The target is the flagellar assembly factor FliW from Eubacteriales.

Target sequence: MIIESRHFGYIEIPEEEIIRFPYGLYGFEDIKEYVLLGKVGDDNPFMWLHAVHNPDVCFVVIDPFVFKKDYSPSINEEVLHKLEVEDPTDIRFLSIVVIPQDMYKMTANLQGPIVINAKKNIAMQVILDDEKYTTRHYILEEMKKGA

Starting minibinder: SKEKFDELLELIQEAIKDGKSPEEIIEIFFDFVNATPEQQKEIRKFVKSFLEEIQKVAFEISSSSGVSSKETERQEEAGALLLALMFAYLRLSQ

Folding the sequences together gives this model.
Amino acid sequence: MIIESRHFGYIEIPEEEIIRFPYGLYGFEDIKEYVLLGKVGDDNPFMWLHAVHNPDVCFVVIDPFVFKKDYSPSINEEVLHKLEVEDPTDIRFLSIVVIPQDMYKMTANLQGPIVINAKKNIAMQVILDDEKYTTRHYILEEMKKGA
Amino acid sequence: SKEKFDELLELIQEAIKDGKSPEEIIEIFFDFVNATPEQQKEIRKFVKSFLEEIQKVAFEISSSSGVSSKETERQEEAGALLLALMFAYLRLSQ
């Protein structure tokens, strides 16, 4: 199918690459279909989570394990059921990134990761009950801790 | 190591503060990590790609806020370069 993007123009996307968000994202609950965009063959850790039907709705996301190897999100049985997870090895995590004008202060939301069943392309945002994680982890500080 | 990470971060931040060019900062990075010619080529490709993607987002943020100064743009460019090089360092350390 073809989607319209304010950032990328018109993009042709295979329908099987569409990720369903039955509950949407926090603040965007009525948007249920996204696609994950990135450069093929590029080692850049940042990707774009783009709404299929909303040209202006796009989030910068990152694999949190790239900068925080000890990230240990606990996913409860209710979430596994909602995502139709049969094999835990199909689970993937993404963190929404906020890019301020001062890029040294770039943050990732480690408290509210996007949890994806990569086999079925179903995802939801999960709020973790773990005091270690906040919505504003400075990525540079986390890199330093794990260096 | 954490000490090496801090040392590199401080070197890059000092180079930015001293007004060194992006090329000078990249050369400081290459010297620090003792990059081979092949690694230098790969790192330059990565940095270019990183800066192109991040600067698209930063440009849109500046445009929507309605005011952009040359100092703000310089800070964004320096910060993006710093982030790119620290991600490159993590890739080399794996």

All structures and changes in binding described here are computed predictions, and none has been measured.

What happens when the binder takes two replacements in helix 4, E76Q and G79D? The pair comes out ahead in the prediction and becomes the parent, the design on which the next round builds. Position 76 only grazes target Q101 and M103, with or without its charge. Where glycine offered no side chain, D79 rests against target M103, though near the like charge of target D102. Binder A58 also gains contact with that methionine, while binder T72 and L82 lose packing. These mixed changes do not clearly explain the gain.

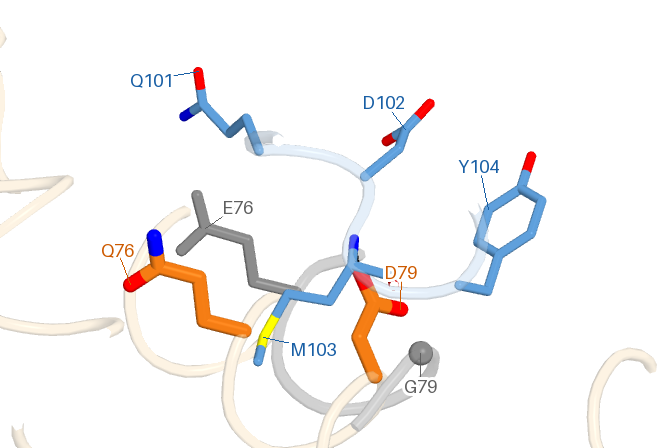
G79D and E76Q beside target Q101, D102, M103 and Y104, with old side chains gray, new ones orange and target residues blue. These views use one predicted model apiece and draw its polar contacts as dashes; some don't hold up in repeat predictions, and the text doesn't count them.

How does F46D, in the binder's helix 3, compare with this parent? It falls far behind in the prediction, with no reliable placement on the target. The parent's phenylalanine lies against target D43 and P45. Aspartate probably gives up that packing while bringing one negative charge close to another.

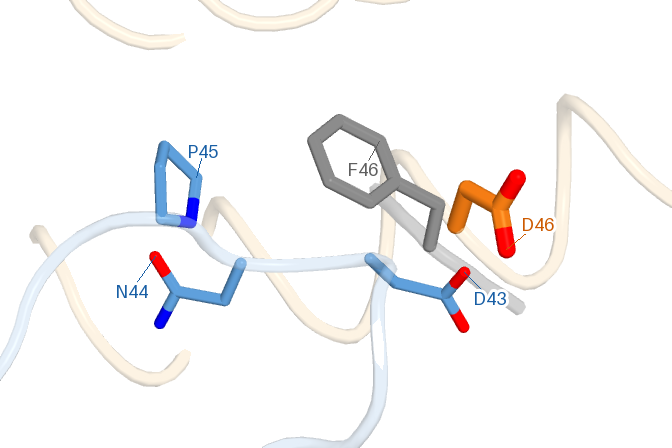
Binder F46D with target D43, N44 and P45.

What comes of pairing V57I in helix 3 with L83K in helix 4? The prediction puts the pair far behind and leaves the complex uncertain. In the parent, V57 meets target W48, V60 and I99, and L83 meets target M103, M106 and L140. Burying a lysine's charge among nonpolar groups is a plausible cost, but the bulkier isoleucine could also contribute.

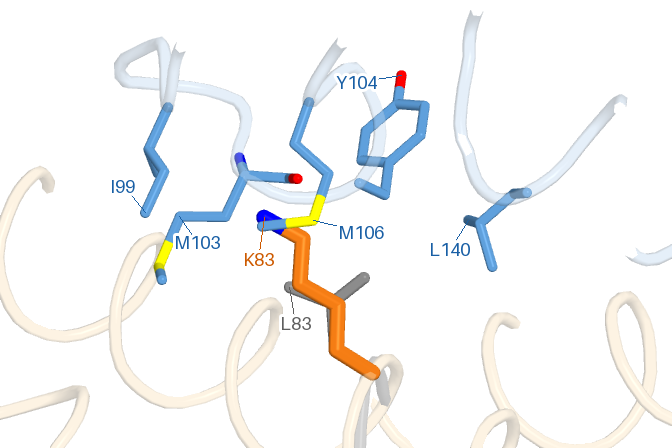
L83K, overlaid on the parent's pose, with target I99, M103, Y104, M106 and L140.

How does the binder fare with F46R in helix 3? It comes out far behind, and no dependable bound structure is predicted. Arginine could in principle pair with target D43, yet both charges have now done badly here. The likely common cause is loss of the ring that covers target D43 and P45.

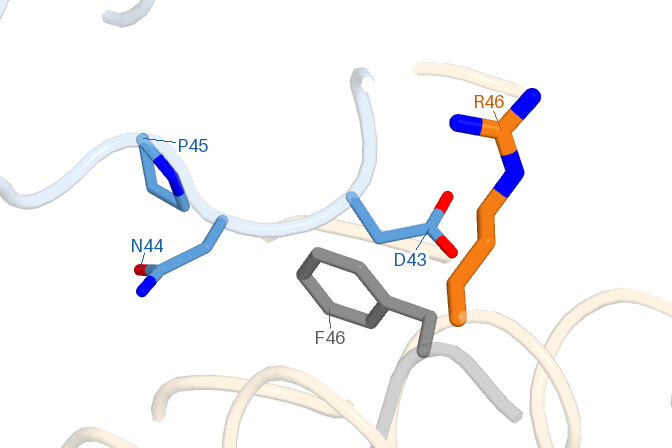
Binder F46R near target D43, N44 and P45.

Where do F50N and K56L, both in helix 3, leave the design? Far behind in the prediction, without a trustworthy binding arrangement. The parent's F50 sits against target P45 and F46, and its K56 against target F8. A small polar asparagine seems a poor substitute on that nonpolar patch, although this round cannot separate the two replacements.

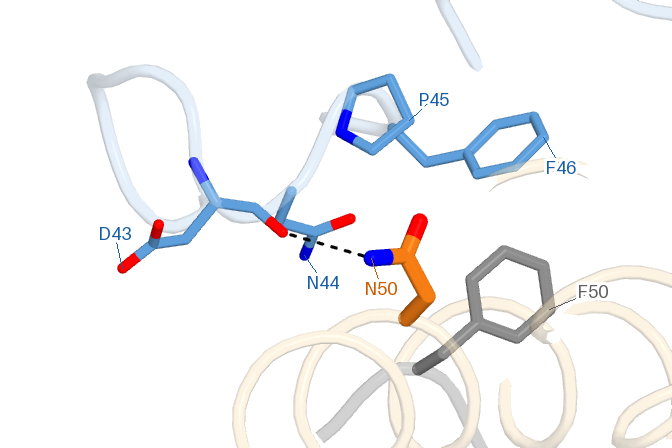
F50N with target D43, N44, P45 and F46.

What is the effect of Q13E in helix 1 together with I54V in helix 3? This variant lands far behind in the prediction, and its position on the target is unresolved. In the parent, Q13 has no consistent target contact and I54 only brushes target I99 and M103. Such light contacts do not explain why an added charge and a slightly shorter side chain cost so much.

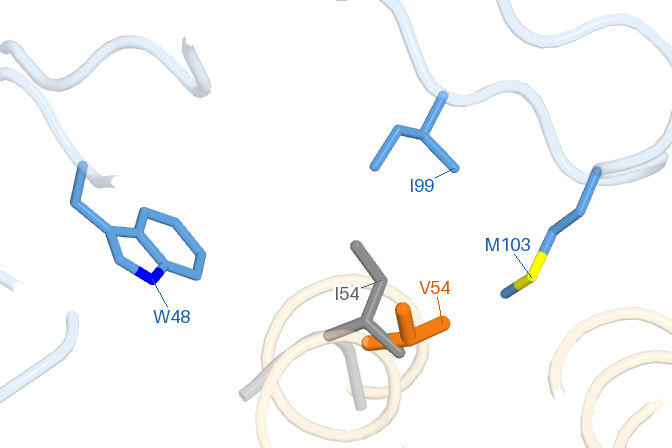
I54V beside target W48, I99 and M103.

Does F87M, in helix 4, help or hurt? It leaves the design far behind in the prediction, with no credible docked structure. The parent's F87 nestles among target P45, F46, I62, V66, I139 and M143. Methionine is also nonpolar, so this pocket appears to need the breadth and rigidity of a ring as well as a greasy surface.

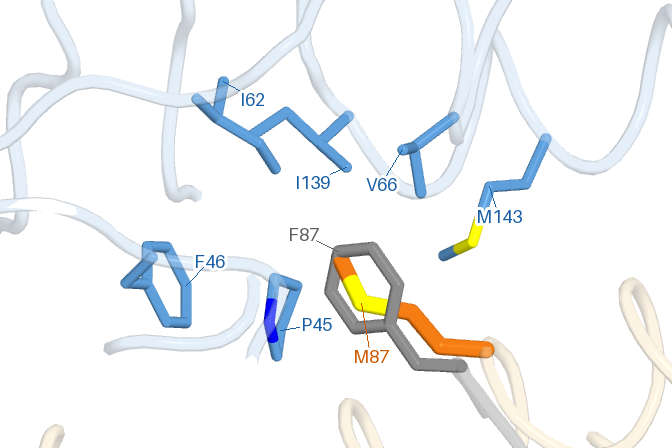
F87M among target P45, F46, I62, V66, I139 and M143.

What does L90Y do near the end of helix 4? It comes out ahead in the prediction and gives the new parent. Leucine reaches only target M143, whereas tyrosine spans target F67, M143 and G146. Binder Q94 also gains a hydrogen bond to the backbone of target G146. The larger ring seems to cover this surface well enough to outweigh some packing lost by binder A58, F87 and R91.

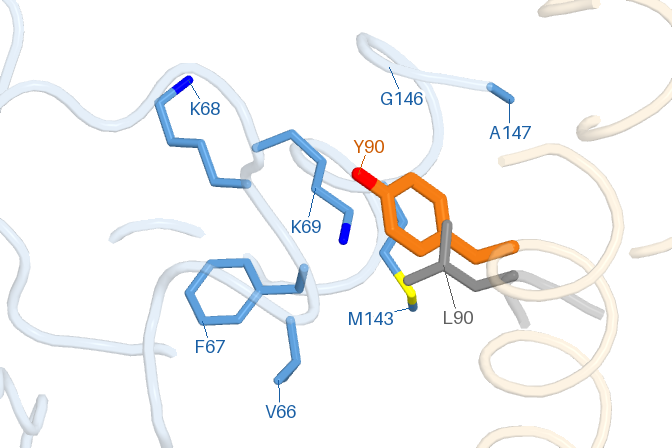
L90Y with target V66, F67, K68, K69, M143, G146 and A147.

How do F5Y in helix 1 and E53F in helix 3 perform together? They move ahead in the prediction, and both are carried forward. Y5 keeps the packing against target M143, K144 and A147 and now hydrogen-bonds to the backbone of target L140. Binder E53 touches only target N44, while F53 also reaches target F46, W48 and V60, a nonpolar patch that should suit a ring better than a carboxylate. Elsewhere, binder K56 bonds to the backbone of target H7, binder D79 and L82 engage target Y104, and binder F50 and I54 lose some packing. Either replacement, or both, may account for the gain.

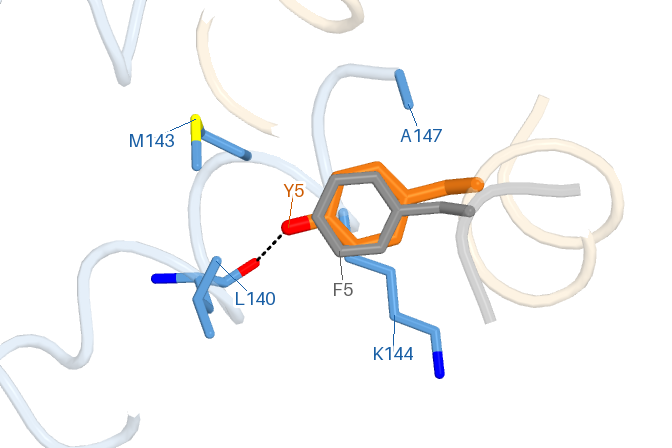
F5Y beside target L140, M143, K144 and A147.

What follows from Q13K in helix 1 and Q76L in helix 4? The prediction has them about level with the parent, which stays. Position 13 skims target Y104 either way. Binder Q76 rests on target M103, while L76 only grazes target Q101 and M103. Both sites seem peripheral enough to tolerate these replacements.

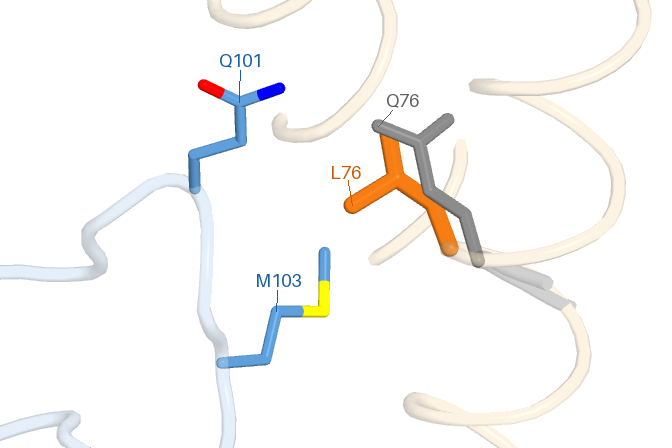
Q76L with target Q101 and M103.

How does L82I, a swap between isomers in helix 4, turn out? It comes out behind in the prediction. Leucine leans on target Y104, but isoleucine makes no lasting target contact. Branching closer to the backbone probably keeps its bulk away from the ring, so shape matters even when size is unchanged.

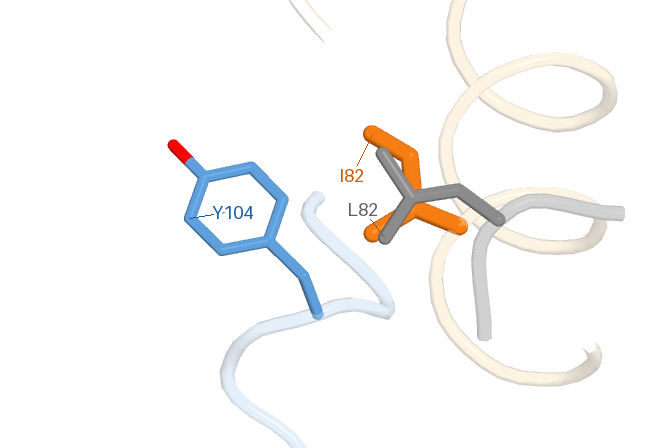
L82I beside target Y104.

What if the binder takes Y5L in helix 1 and F53N in helix 3? It drops far behind in the prediction. L5 still touches target M143, K144 and A147, but has no hydroxyl to bond with the backbone of target L140. N53 keeps target N44 and loses target F46, W48 and V60. Hydrogen bonds from binder K56 and Y90 to the target backbone also disappear. The two rings seem valuable, though their separate shares remain unknown.

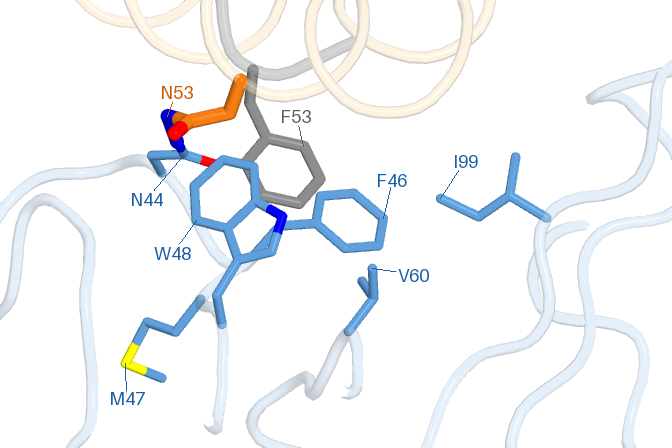
F53N with target N44, F46, M47, W48, V60 and I99.

Where does a round with Y5I in helix 1 and R91K in helix 4 end up? Behind the parent in the prediction. Lysine preserves the salt bridge to target D43, whereas isoleucine loses both the bond to target L140 and the packing on target M143. Nearby, binder K2 and D6 lose packing too. This suggests position 5 as the source of the loss, without isolating it.

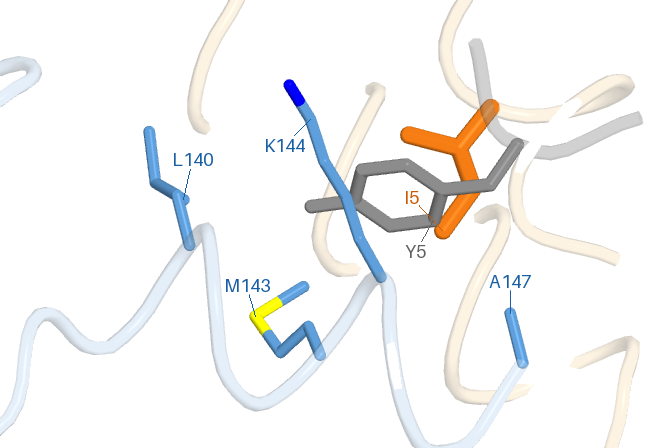
Y5I near target L140, M143, K144 and A147.

What do Q76R and F87L, both in helix 4, bring? The design slips behind in the prediction. R76 retains contact with target M103. L87 holds on to target P45 and M143 and picks up target V66, but loses target F46, I62 and I139. Incomplete filling of the pocket is a reasonable inference, and agrees with the result for methionine.

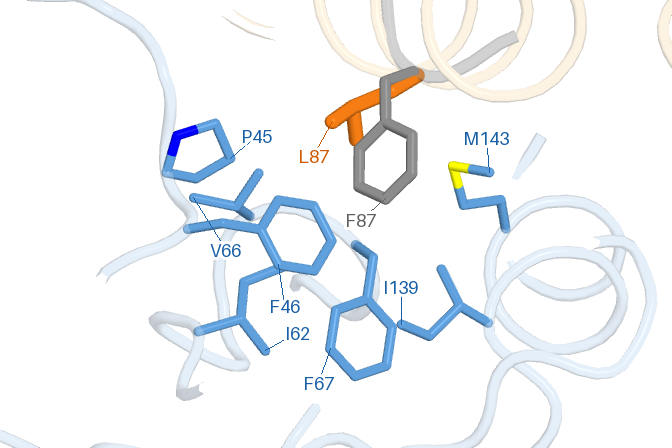
F87L among target P45, F46, I62, V66, F67, I139 and M143.

How does Q76N in helix 4 combine with Q94F at the binder's C-terminus? The combination comes out behind in the prediction. N76 still meets target M103. F94 lies against target K69 and G146, giving up glutamine's hydrogen bond to the latter's backbone. That may be a poor trade, but binder Y90 gains a bond to the backbone of target F67, so the contacts give no clear explanation.

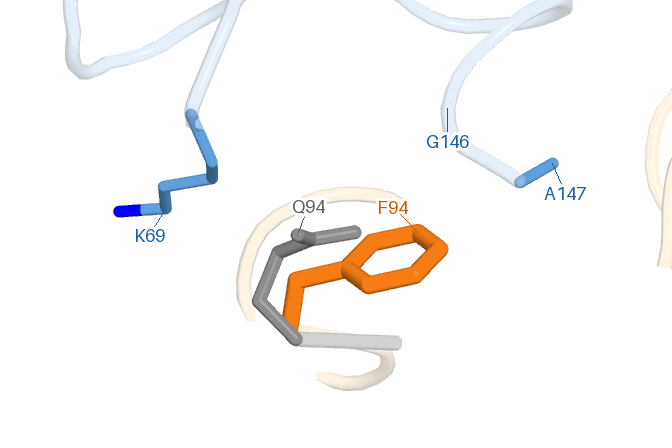
Q94F with target K69, G146 and A147.

What about Q13H alone, in helix 1? It roughly ties with the parent in the prediction and is not kept. Histidine settles against target Y104, which glutamine only brushes. An added contact does not necessarily improve predicted binding.

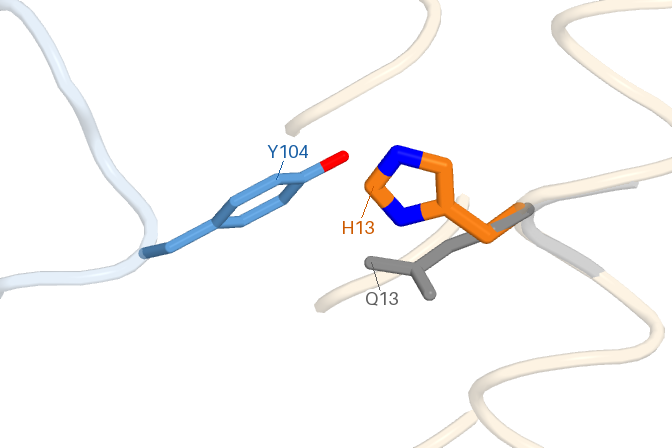
Q13H beside target Y104.

What results from Q76L and Y90L together in helix 4? The prediction places them far behind. L76 loosens its contact with target M103. L90 keeps only target M143, losing the tyrosine's packing on target V66, F67 and G146 and the hydrogen bond it makes in this parent to the backbone of target K69. Binder Q94 loses its bond as well. Since Q76L was tolerated alongside Q13K and L90Y helped alone, the missing tyrosine is the likelier cause.

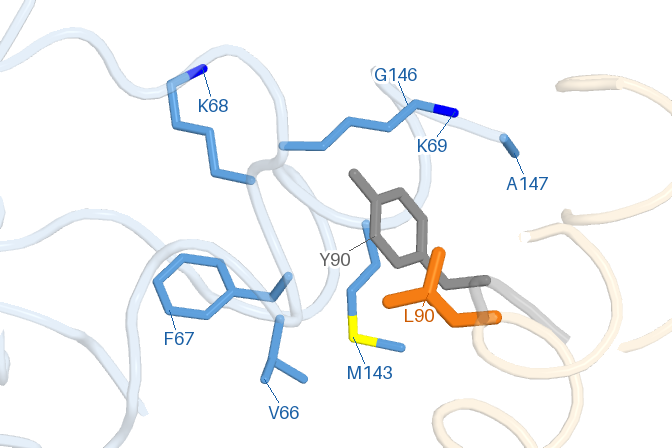
Y90L with target V66, F67, K68, K69, M143, G146 and A147.

How do E60R in helix 3 and V67I in the following binder loop compare with the parent? They come out about even in the prediction, so the parent stands. Arginine, like glutamate, touches and hydrogen-bonds to target H7, and it also reaches target W48. Binder K56, however, loses its bond to target H7 and its packing on target F8 and W48, which may offset any benefit. Binder position 67 has no regular target contact in either form.

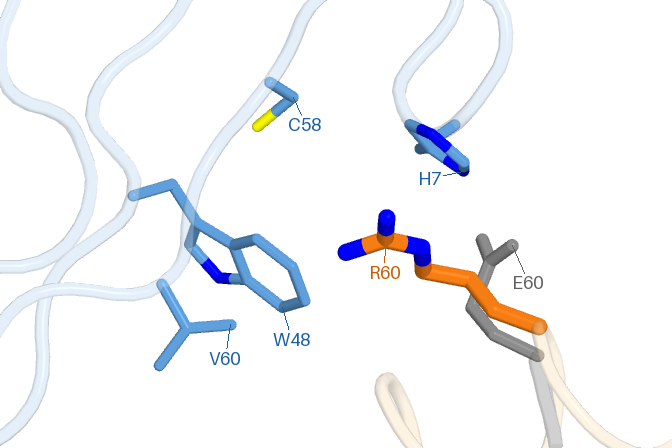
E60R with target H7, W48, C58 and V60.

The best design overall carries F5Y, E53F, E76Q, G79D and L90Y. It comes out far ahead of the starting binder in the prediction, with a confidently modelled interface.

Final sequence: SKEKYDELLELIQEAIKDGKSPEEIIEIFFDFVNATPEQQKEIRKFVKSFLEFIQKVAFEISSSSGVSSKETERQQEADALLLALMFAYYRLSQ

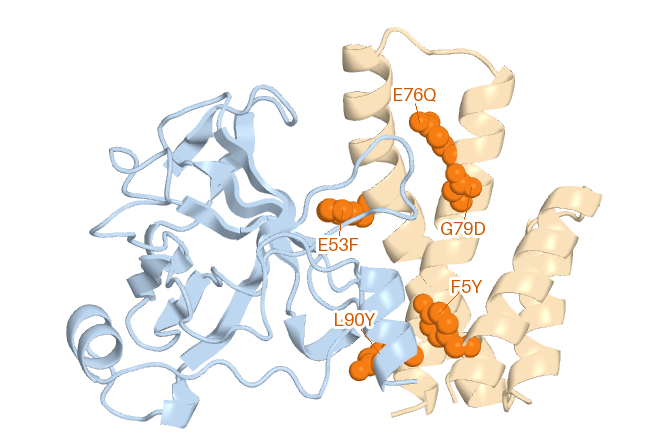
The whole final complex, with the target pale blue, the binder pale orange and side chains that differ from the start as orange spheres.

Against FliW, the predictions favor aromatic side chains spread over several nonpolar patches. Binder F87 fills the pocket lined by target P45, F46, I62, I139 and M143, binder F46 covers target D43 and P45, and binder Y90 spans target F67, M143 and G146. Single replacements support all three. Paired replacements also point to rings at binder positions 50 and 53, facing the region of target F46, to tyrosine at binder position 5, and to a nonpolar residue at binder position 83.

Around this core, the favored design keeps leucine at position 82 against target Y104, hydrogen-bonds to the target backbone through its Y5, K56, Y90 and Q94, and pairs its R91 with target D43. Binder positions 13, 60, 67 and 76 tolerate some replacements without a predicted gain. The predictions argue against putting charged or small polar residues on the nonpolar patches, trading the rings for aliphatic chains, and assuming that a chemically similar side chain will fit the same space.